# Designing a minibinder against a DUF2218 protein

The target is a DUF2218 domain-containing protein from Tardiphaga sp.

Target sequence: METPQAHTTRAVIKTAHGSRYLQQLCKHWSHKFETTFDLYEGRVILTIGDVNLSARPDHLVVQLNARTAQDLQTLREVLISHVDRFAFRETLLYDWDL

Starting binder: SNISLEEQERELNRKYGGEFSLSSYSEKQREIAIEIIEFANDMYEAGLSADEIRANVRDLEGDYEFAVHEELLEEFLRGR

Structure prediction before any mutation:
């Protein structure tokens, strides 16, 4: 069965602070967008697509879903800029699968 | 309720040693303002300068189309 959002990408980010960034990002976006999260998992529904985050002790997983390739690229750029804001102590490497 | 506003102000003043005022903000804006001050404190504890903190706060505020009054952030930065 096809999903309603046909464009996806996933990144693994090596960091010891994934839960911290997940919570900061989700709390930030919860003021404007439908958001659910805890220490380990987060989901945010933005206008251009949705973001799912999973935090483990040594990495953060981000999955992005959008209806178009253009929206996916925009969502990727938005995700990176927002996570990097909170990750001001380190440089994150986003290993995107697409 | 007024208890929520007064408690929020007392908690900021207790945590960060200032005379913070939230009375000009809506309830939703107060939540955002508190998170901005918490973000500023995180940067301060990491050793970022006042100018770096201001720049990062302004960047964060852009997402909301809302900026805390200058007095709030400067109250946090006073003496720091």
């Amino acid at each position: 069965m096809e999903t309603p959002q046909a464009h996806t990408t996933r990144a693994v980010i090596k960091t010891a602070h994934g839960s911290r960034y997940l919570q900061q990002l989700c709390k930030h976006w919860s003021h404007k967008f439908e958001t659910t999260f805890d220490l380990y998992e987060g989901r945010v529904i933005l206008t251009i697509g949705d973001v799912n985050l999973s935090a483990r002790p040594d990495h953060l997983v981000v999955q992005l879903n959008a209806r178009t390739a253009q929206d996916l690229q925009t969502l990727r750029e938005v995700l990176i800029s927002h996570v990097d804001r909170f990750a001001f102590r380190e440089t994150l490497l986003y290993d995107w699968d697409l | 309720s007024n208890i929520s506003l007064e408690e929020q102000e007392r908690e900021l003043n207790r945590k960060y040693g200032g005379e913070f005022s939230l009375s000009s903000y809506s309830e939703k804006q107060r939540e955002i303002a508190i998170e901005i001050i918490e973000f500023a404190n995180d940067m301060y504890e990491a050793g970022l300068s006042a100018d770096e903190i201001r720049a990062n706060v302004r960047d964060l505020e852009g997402d909301y189309e809302f900026a805390v009054h200058e007095e709030l952030l400067e109250e946090f930065l006073r003496g720091r």

All structures and outcomes here come from comparing computed predictions, and none is measured.

## Contacts with the target's histidines and arginines

Round 1 makes L60->V/Y64->F in the binder. L60 packs against target H28, R85 and F86, while Y64 hydrogen-bonds to target H28 and touches H31. Against the starting design, predicted binding is a tie, so the start remains the running best. V60 reaches only R85, and F64 keeps both histidine contacts without hydrogen bonds, suggesting that the tyrosine hydroxyl is dispensable.

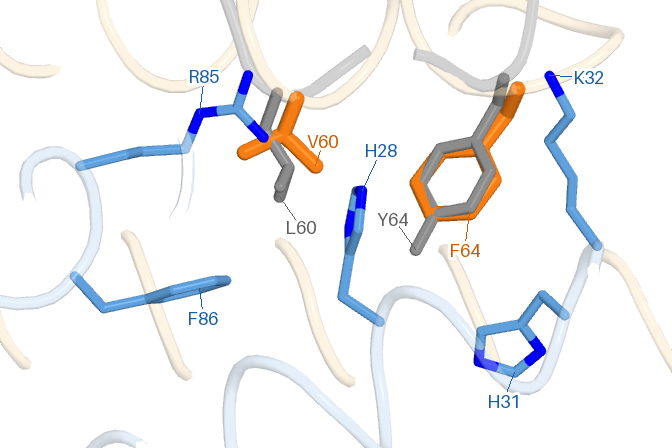
L60->V/Y64->F near target H28, H31, R85 and F86, with old side chains gray, new ones orange and target residues blue. Dashes in these pictures mark polar contacts in a single prediction; a bond that most other predictions lack is treated as absent in the text.

Round 2 tries E35->A/D59->T. Binder E35 hydrogen-bonds to target H31, and binder D59 forms a salt bridge with target R85. Adding the pair is predicted to weaken binding. The variant has no reliable placement; losing either polar contact could be responsible.

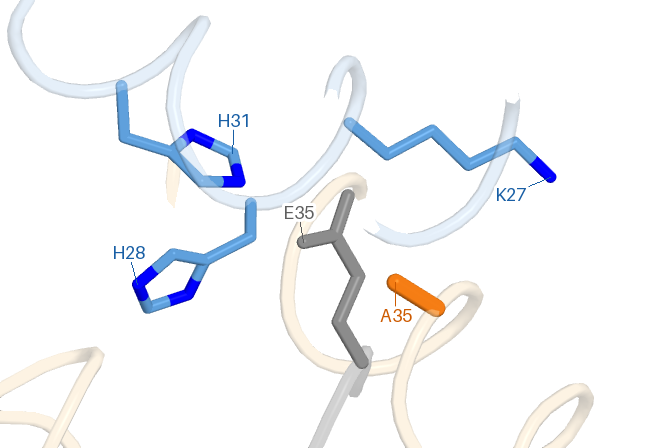
E35->A beside target K27, H28 and H31.

Round 3 tests K28->I/D42->F. Binder K28 hydrogen-bonds to the backbone of target H31, while binder D42 touches target F88 and pairs with R89. With these substitutions, binding is expected to be poorer. The new contacts are uncertain, but neither hydrophobic side chain can supply a salt bridge or hydrogen bond.

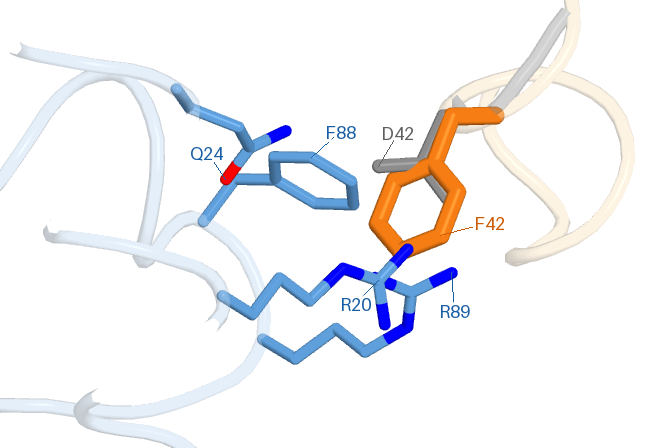
D42->F, overlaid on the earlier pose, with target R20, Q24, F88 and R89.

Round 4, L48->V/L60->D, changes a binder loop leucine touching target F88 and the leucine against target H28, R85 and F86. The predicted consequence is that binding worsens. No dependable arrangement emerges. Burying a charge at position 60 may be costly, though V48 could also contribute.

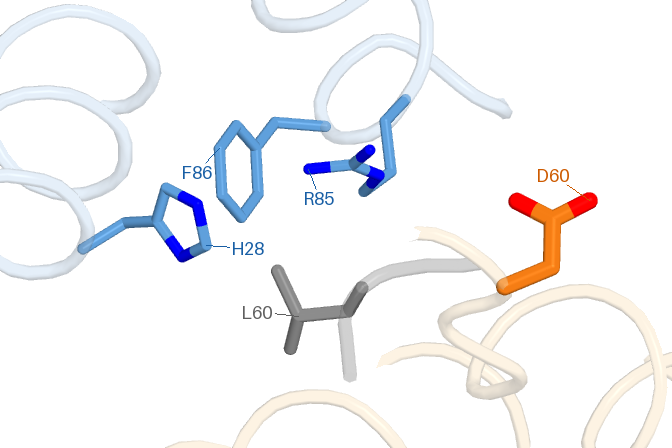
L60->D, overlaid on the earlier pose, with target H28, R85 and F86.

Round 5 makes A46->V/D63->N. Binder A46 rests against target F88 and R89; binder D63 hydrogen-bonds to target H28, K32 and H82 and pairs with R85. The prediction gives a large advantage to the running best. The variant's position is unresolved, leaving crowding at 46 and lost charge at 63 as possible causes.

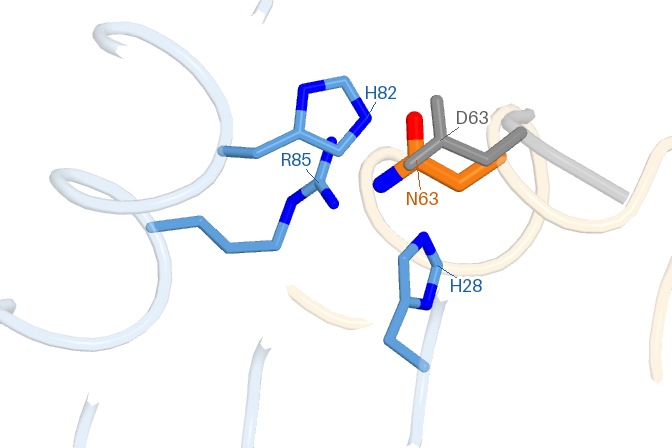
D63->N, overlaid on the earlier pose, with target H28, H82 and R85.

## The rim and the acidic contacts

Round 6 introduces E31->N/N56->K. Binder E31 only grazes target H31, and binder N56 has no steady partner. The pair is predicted to make binding much tighter, and the variant becomes the running best. N31 still grazes H31, while K56 brushes target F88. Such slight contacts do not explain the gain, and neither substitution can be credited alone.

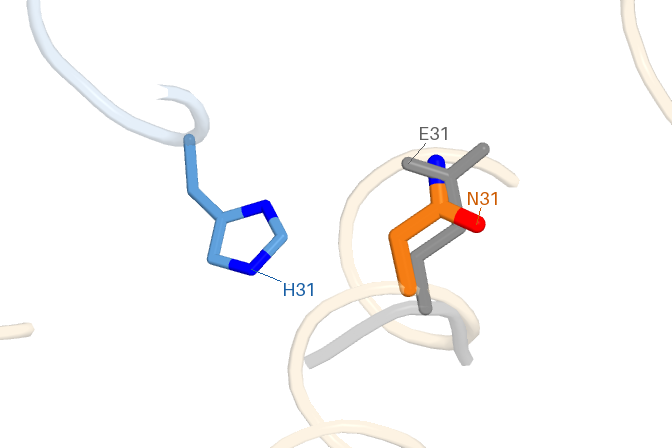
E31->N beside target H31.

Round 7 tests D63->Q. In the running best, binder D63 hydrogen-bonds to target H28 and H82 and pairs with R85. If this substitution is made, binding is expected to be far poorer. The complex cannot be modelled reliably. Both amides tried here remove a negative charge, which may matter beside R85.

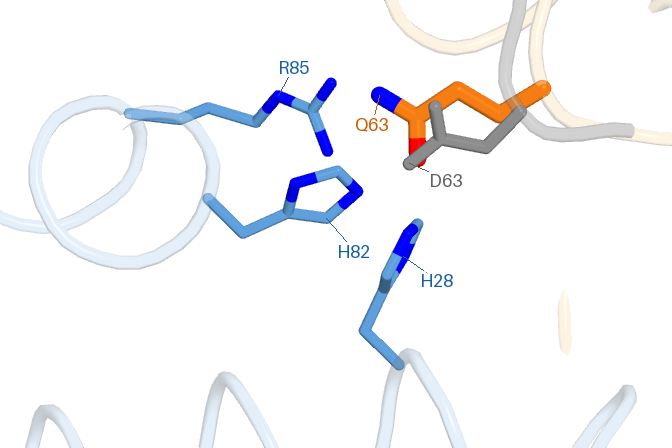
D63->Q, overlaid on the earlier pose, with target H28, H82 and R85.

Round 8 tries F39->T/D42->N. Binder F39 lies against target R85, F86 and F88. Binder D42 now bridges target R20 and R89, hydrogen-bonds to Q24 and touches F88. Modelled binding worsens sharply. There is no trustworthy pose, but lost aromatic packing and lost charge are both plausible reasons.

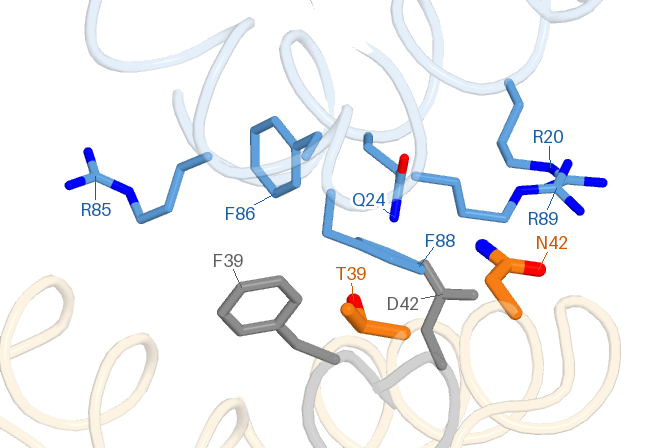
F39->T/D42->N among target R20, Q24, R85, F86, F88 and R89.

Round 9 makes E35->D/D59->T. Binder E35 hydrogen-bonds to target H28 and H31, and binder D59 pairs with target R85. The running best holds a large predicted advantage. The new geometry is uncertain: aspartate may fall short of the histidines, and threonine cannot keep the salt bridge.

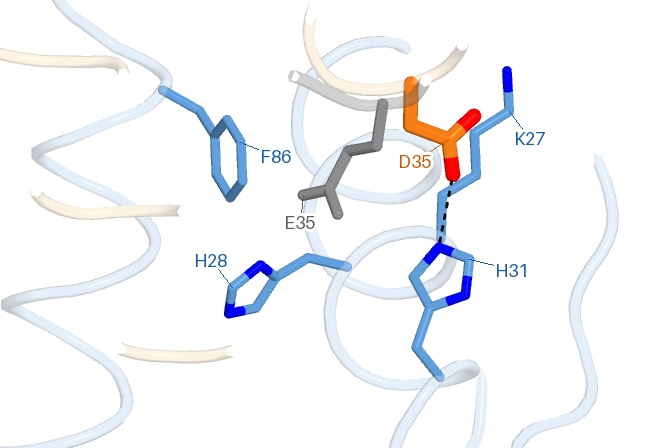
E35->D near target K27, H28, H31 and F86.

## Around target F88 and H31, and the binder's tail

Round 10, M43->V, changes a residue in binder helix 2 that contacts target F88. It is predicted to tighten binding, and it is carried forward. V43 still packs against F88, perhaps with less flexibility to lose on binding than methionine.

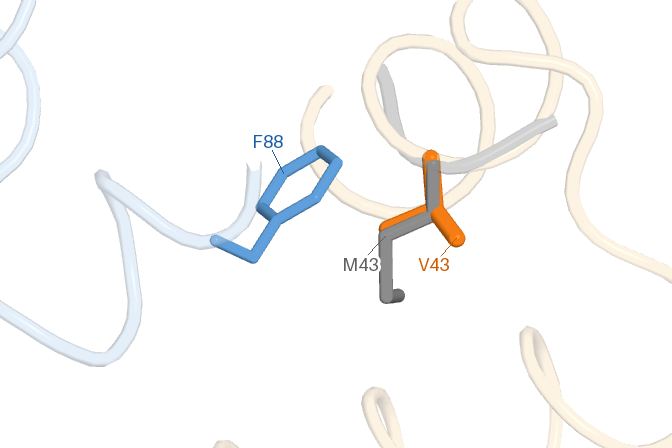
M43->V beside target F88.

Round 11 tests I32->L/D59->N. Binder I32 rests on target H31, and binder D59 pairs with target R85. With both substitutions, binding is expected to be much poorer. The variant finds no convincing placement. Either the altered branching or the neutralized charge might account for this.

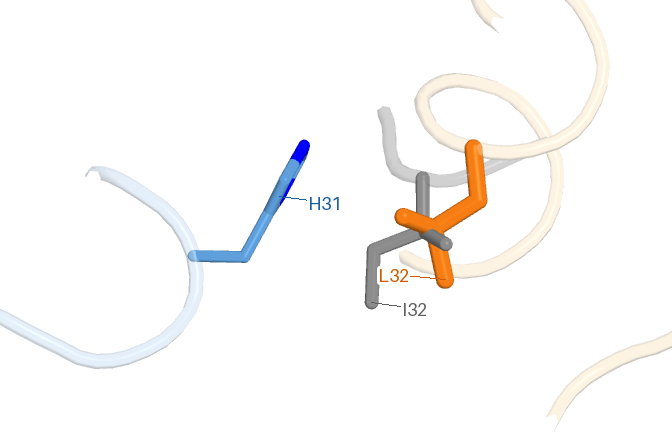
I32->L beside target H31.

Round 12 makes G79->S near the binder's C terminus, where glycine has no lasting target contact. Predicted binding holds, and the running best keeps G79. Serine also lacks a steady partner, which probably explains the tie.

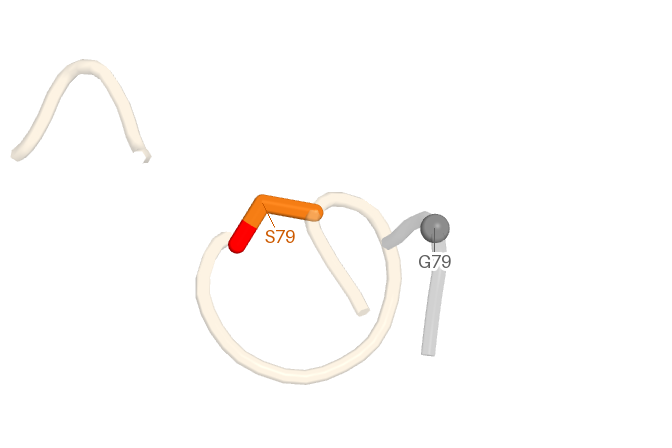
G79->S, with the old binder overlaid on the new pose and no target residue close enough to draw.

Round 13 tries N31->S/I32->N. Binder N31 skims target H31, while binder I32 packs against it. The computed comparison strongly favors the running best. Both new residues keep similar contacts, but binder Y64 loses its hydrogen bonds to target H28. Since round 1 tolerates that loss, a poorer fit at position 32 may matter more, although S31 could contribute.

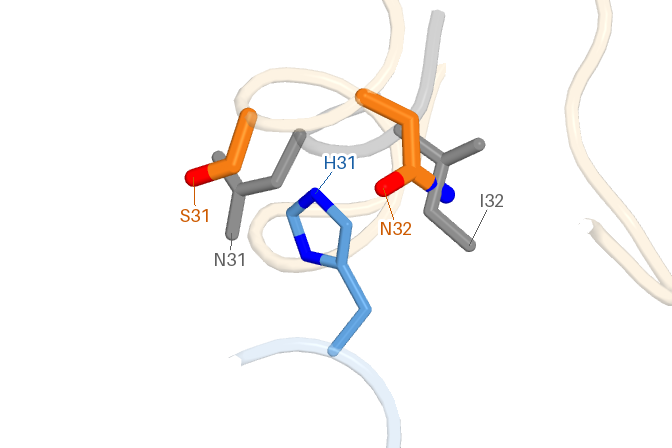
N31->S/I32->N beside target H31.

## Packing around the target's histidines and phenylalanines

Round 14 tests L60->S, replacing the binder leucine against target H28, R85 and F86. This is predicted to make binding much weaker. S60 hardly reaches H28 and R85, while binder E35 loses its hydrogen bond to H28 and gains contact with target K27. Given that valine is tolerated in round 1, position 60 seems to need some hydrophobic bulk.

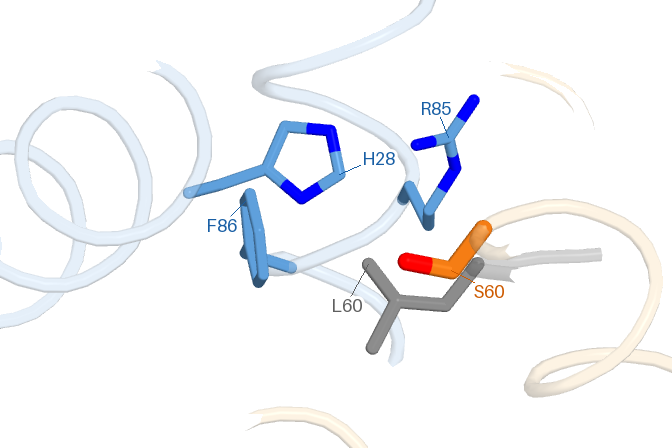
L60->S near target H28, R85 and F86.

Round 15 makes I32->L alone, at the binder's packing contact with target H31. With this substitution, binding is expected to be far poorer. L32 still packs against H31, so the contacts do not explain the drop; isoleucine's particular shape may matter. This substitution could suffice to explain round 11, leaving the effect of D59->N unknown.

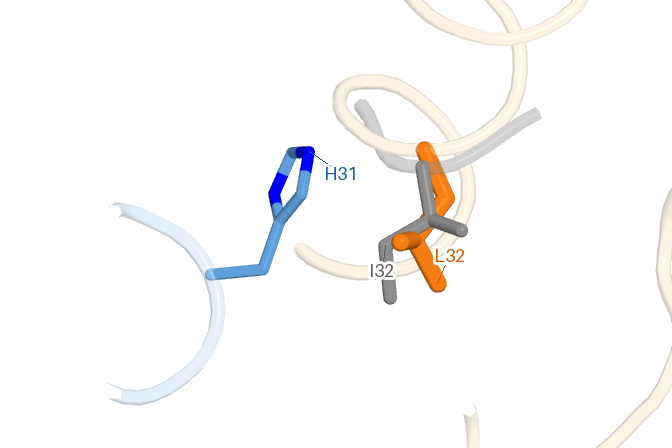
I32->L next to target H31.

Round 16 combines I32->L/D42->Q. Binder I32 touches target H31, and binder D42 engages target R20, Q24, F88 and R89. Predicted binding worsens greatly. The new contacts cannot be established, and because L32 is costly by itself, this says little about Q42.

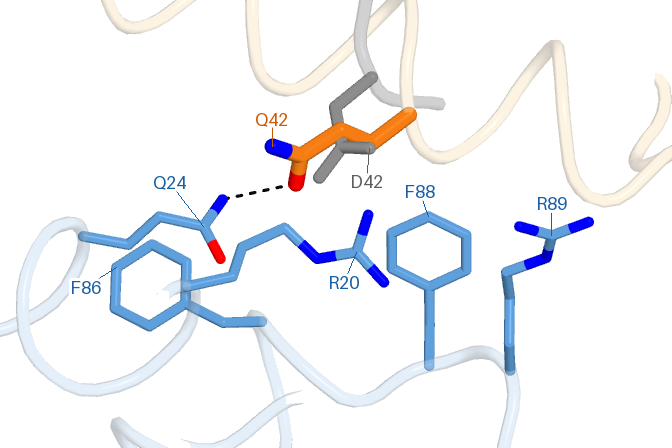
D42->Q among target R20, Q24, F88 and R89.

Round 17 tries L60->I/D63->K. Binder L60 contacts target H28, R85 and F86, and binder D63 engages target H28, H82 and R85. The modelled advantage goes to the running best by a wide margin. No reliable pose results. Lysine may repel R85, though isoleucine's contribution cannot be separated.

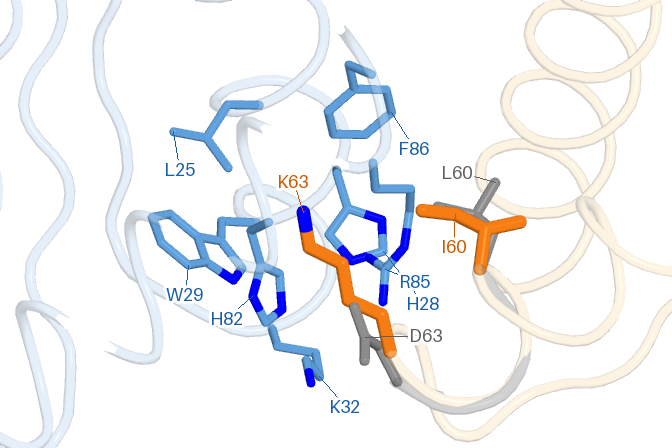
L60->I/D63->K, overlaid on the earlier pose, near target H28, H82, R85 and F86.

Round 18 tests F39->Y/D42->N. Binder F39 sits against target F86 and F88, while binder D42 forms salt bridges with target R20 and R89 and also contacts Q24 and F88. Adding the pair is predicted to make binding much weaker. Where the variant sits is unclear. Asparagine gives up the charge, as in round 8, and the tyrosine hydroxyl may fit poorly between the target's aromatic rings.

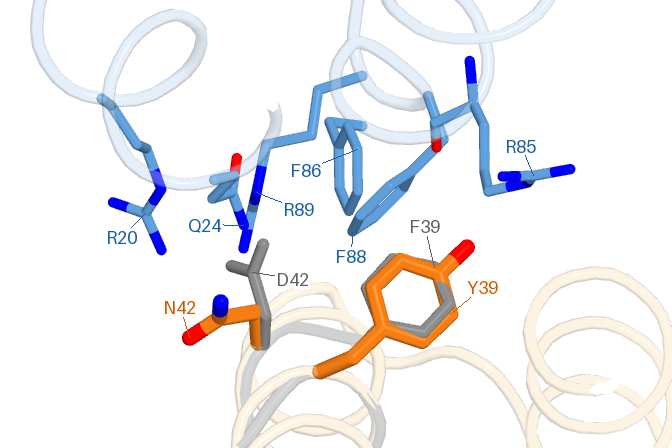
F39->Y/D42->N, overlaid on the earlier pose, among target R20, Q24, R85, F86, F88 and R89.

Round 19 makes E61->F/H69->Y, in binder helices 3 and 4, where neither old residue steadily contacts the target. With both substitutions, binding is expected to be better, and both are kept. F61 packs against target H28, while Y69 has no steady partner. Binder E35 gains packing with target K27, as does binder D59 with target R85, but binder D63 loses its contacts with H28 and R85. The new aromatic contact plausibly compensates, although F61 is never tested alone.

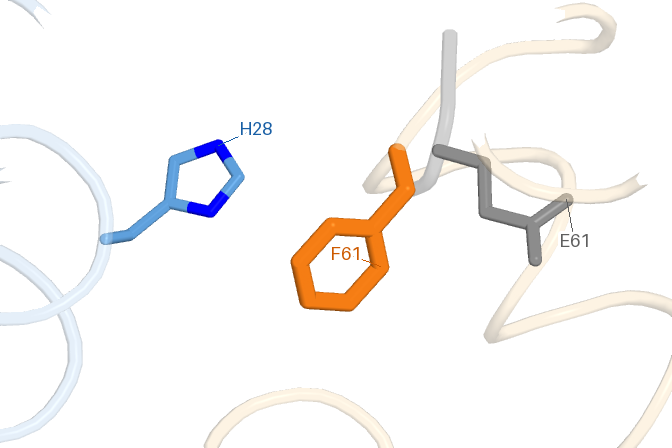
E61->F beside target H28.

## The whole interface

The overall best design is the round 19 variant, which carries E31->N/M43->V/N56->K/E61->F/H69->Y. It is predicted to bind far better than the start, and its interface is modelled with confidence.

Final binder: SNISLEEQERELNRKYGGEFSLSSYSEKQRNIAIEIIEFANDVYEAGLSADEIRAKVRDLFGDYEFAVYEELLEEFLRGR

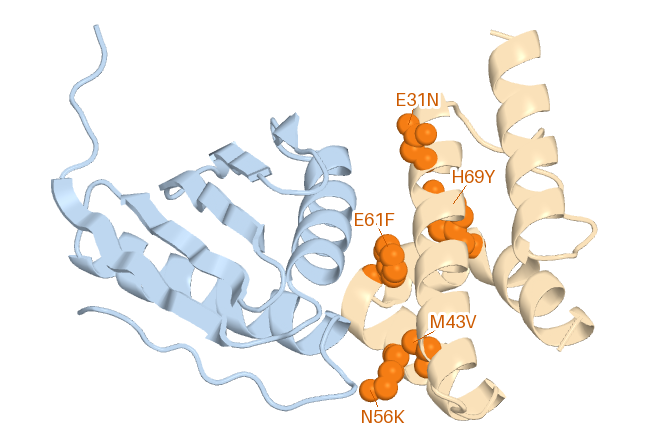
The final complex, with the target pale blue, the binder pale orange and side chains that differ from the start as orange spheres.

The predictions favor hydrophobic packing on the target's rings, flanked by acidic side chains. Around target F88, the binder places F39, V43, A46, L48 and K56, with valine preferred to methionine at 43. Against target H31, binder position 32 favors isoleucine, and even leucine is costly. Beside target H28, R85 and F86, binder position 60 suits leucine or valine, while serine is best avoided. Binder F61 adds packing on H28, but its benefit is seen only together with Y69, just as that of N31 is seen only with K56.

Among the acids, binder E35 meets target H28 and H31, E38 pairs with target K27, D42 with target R20 and R89, and D59 with target R85. Every variant that changes E35, D42 or D59 has poorer predicted binding, so keeping them is prudent, although none is changed alone. The predictions also argue against neutralizing or reversing the charge of binder D63, with the caveat that it is no longer among the contacts in the final design.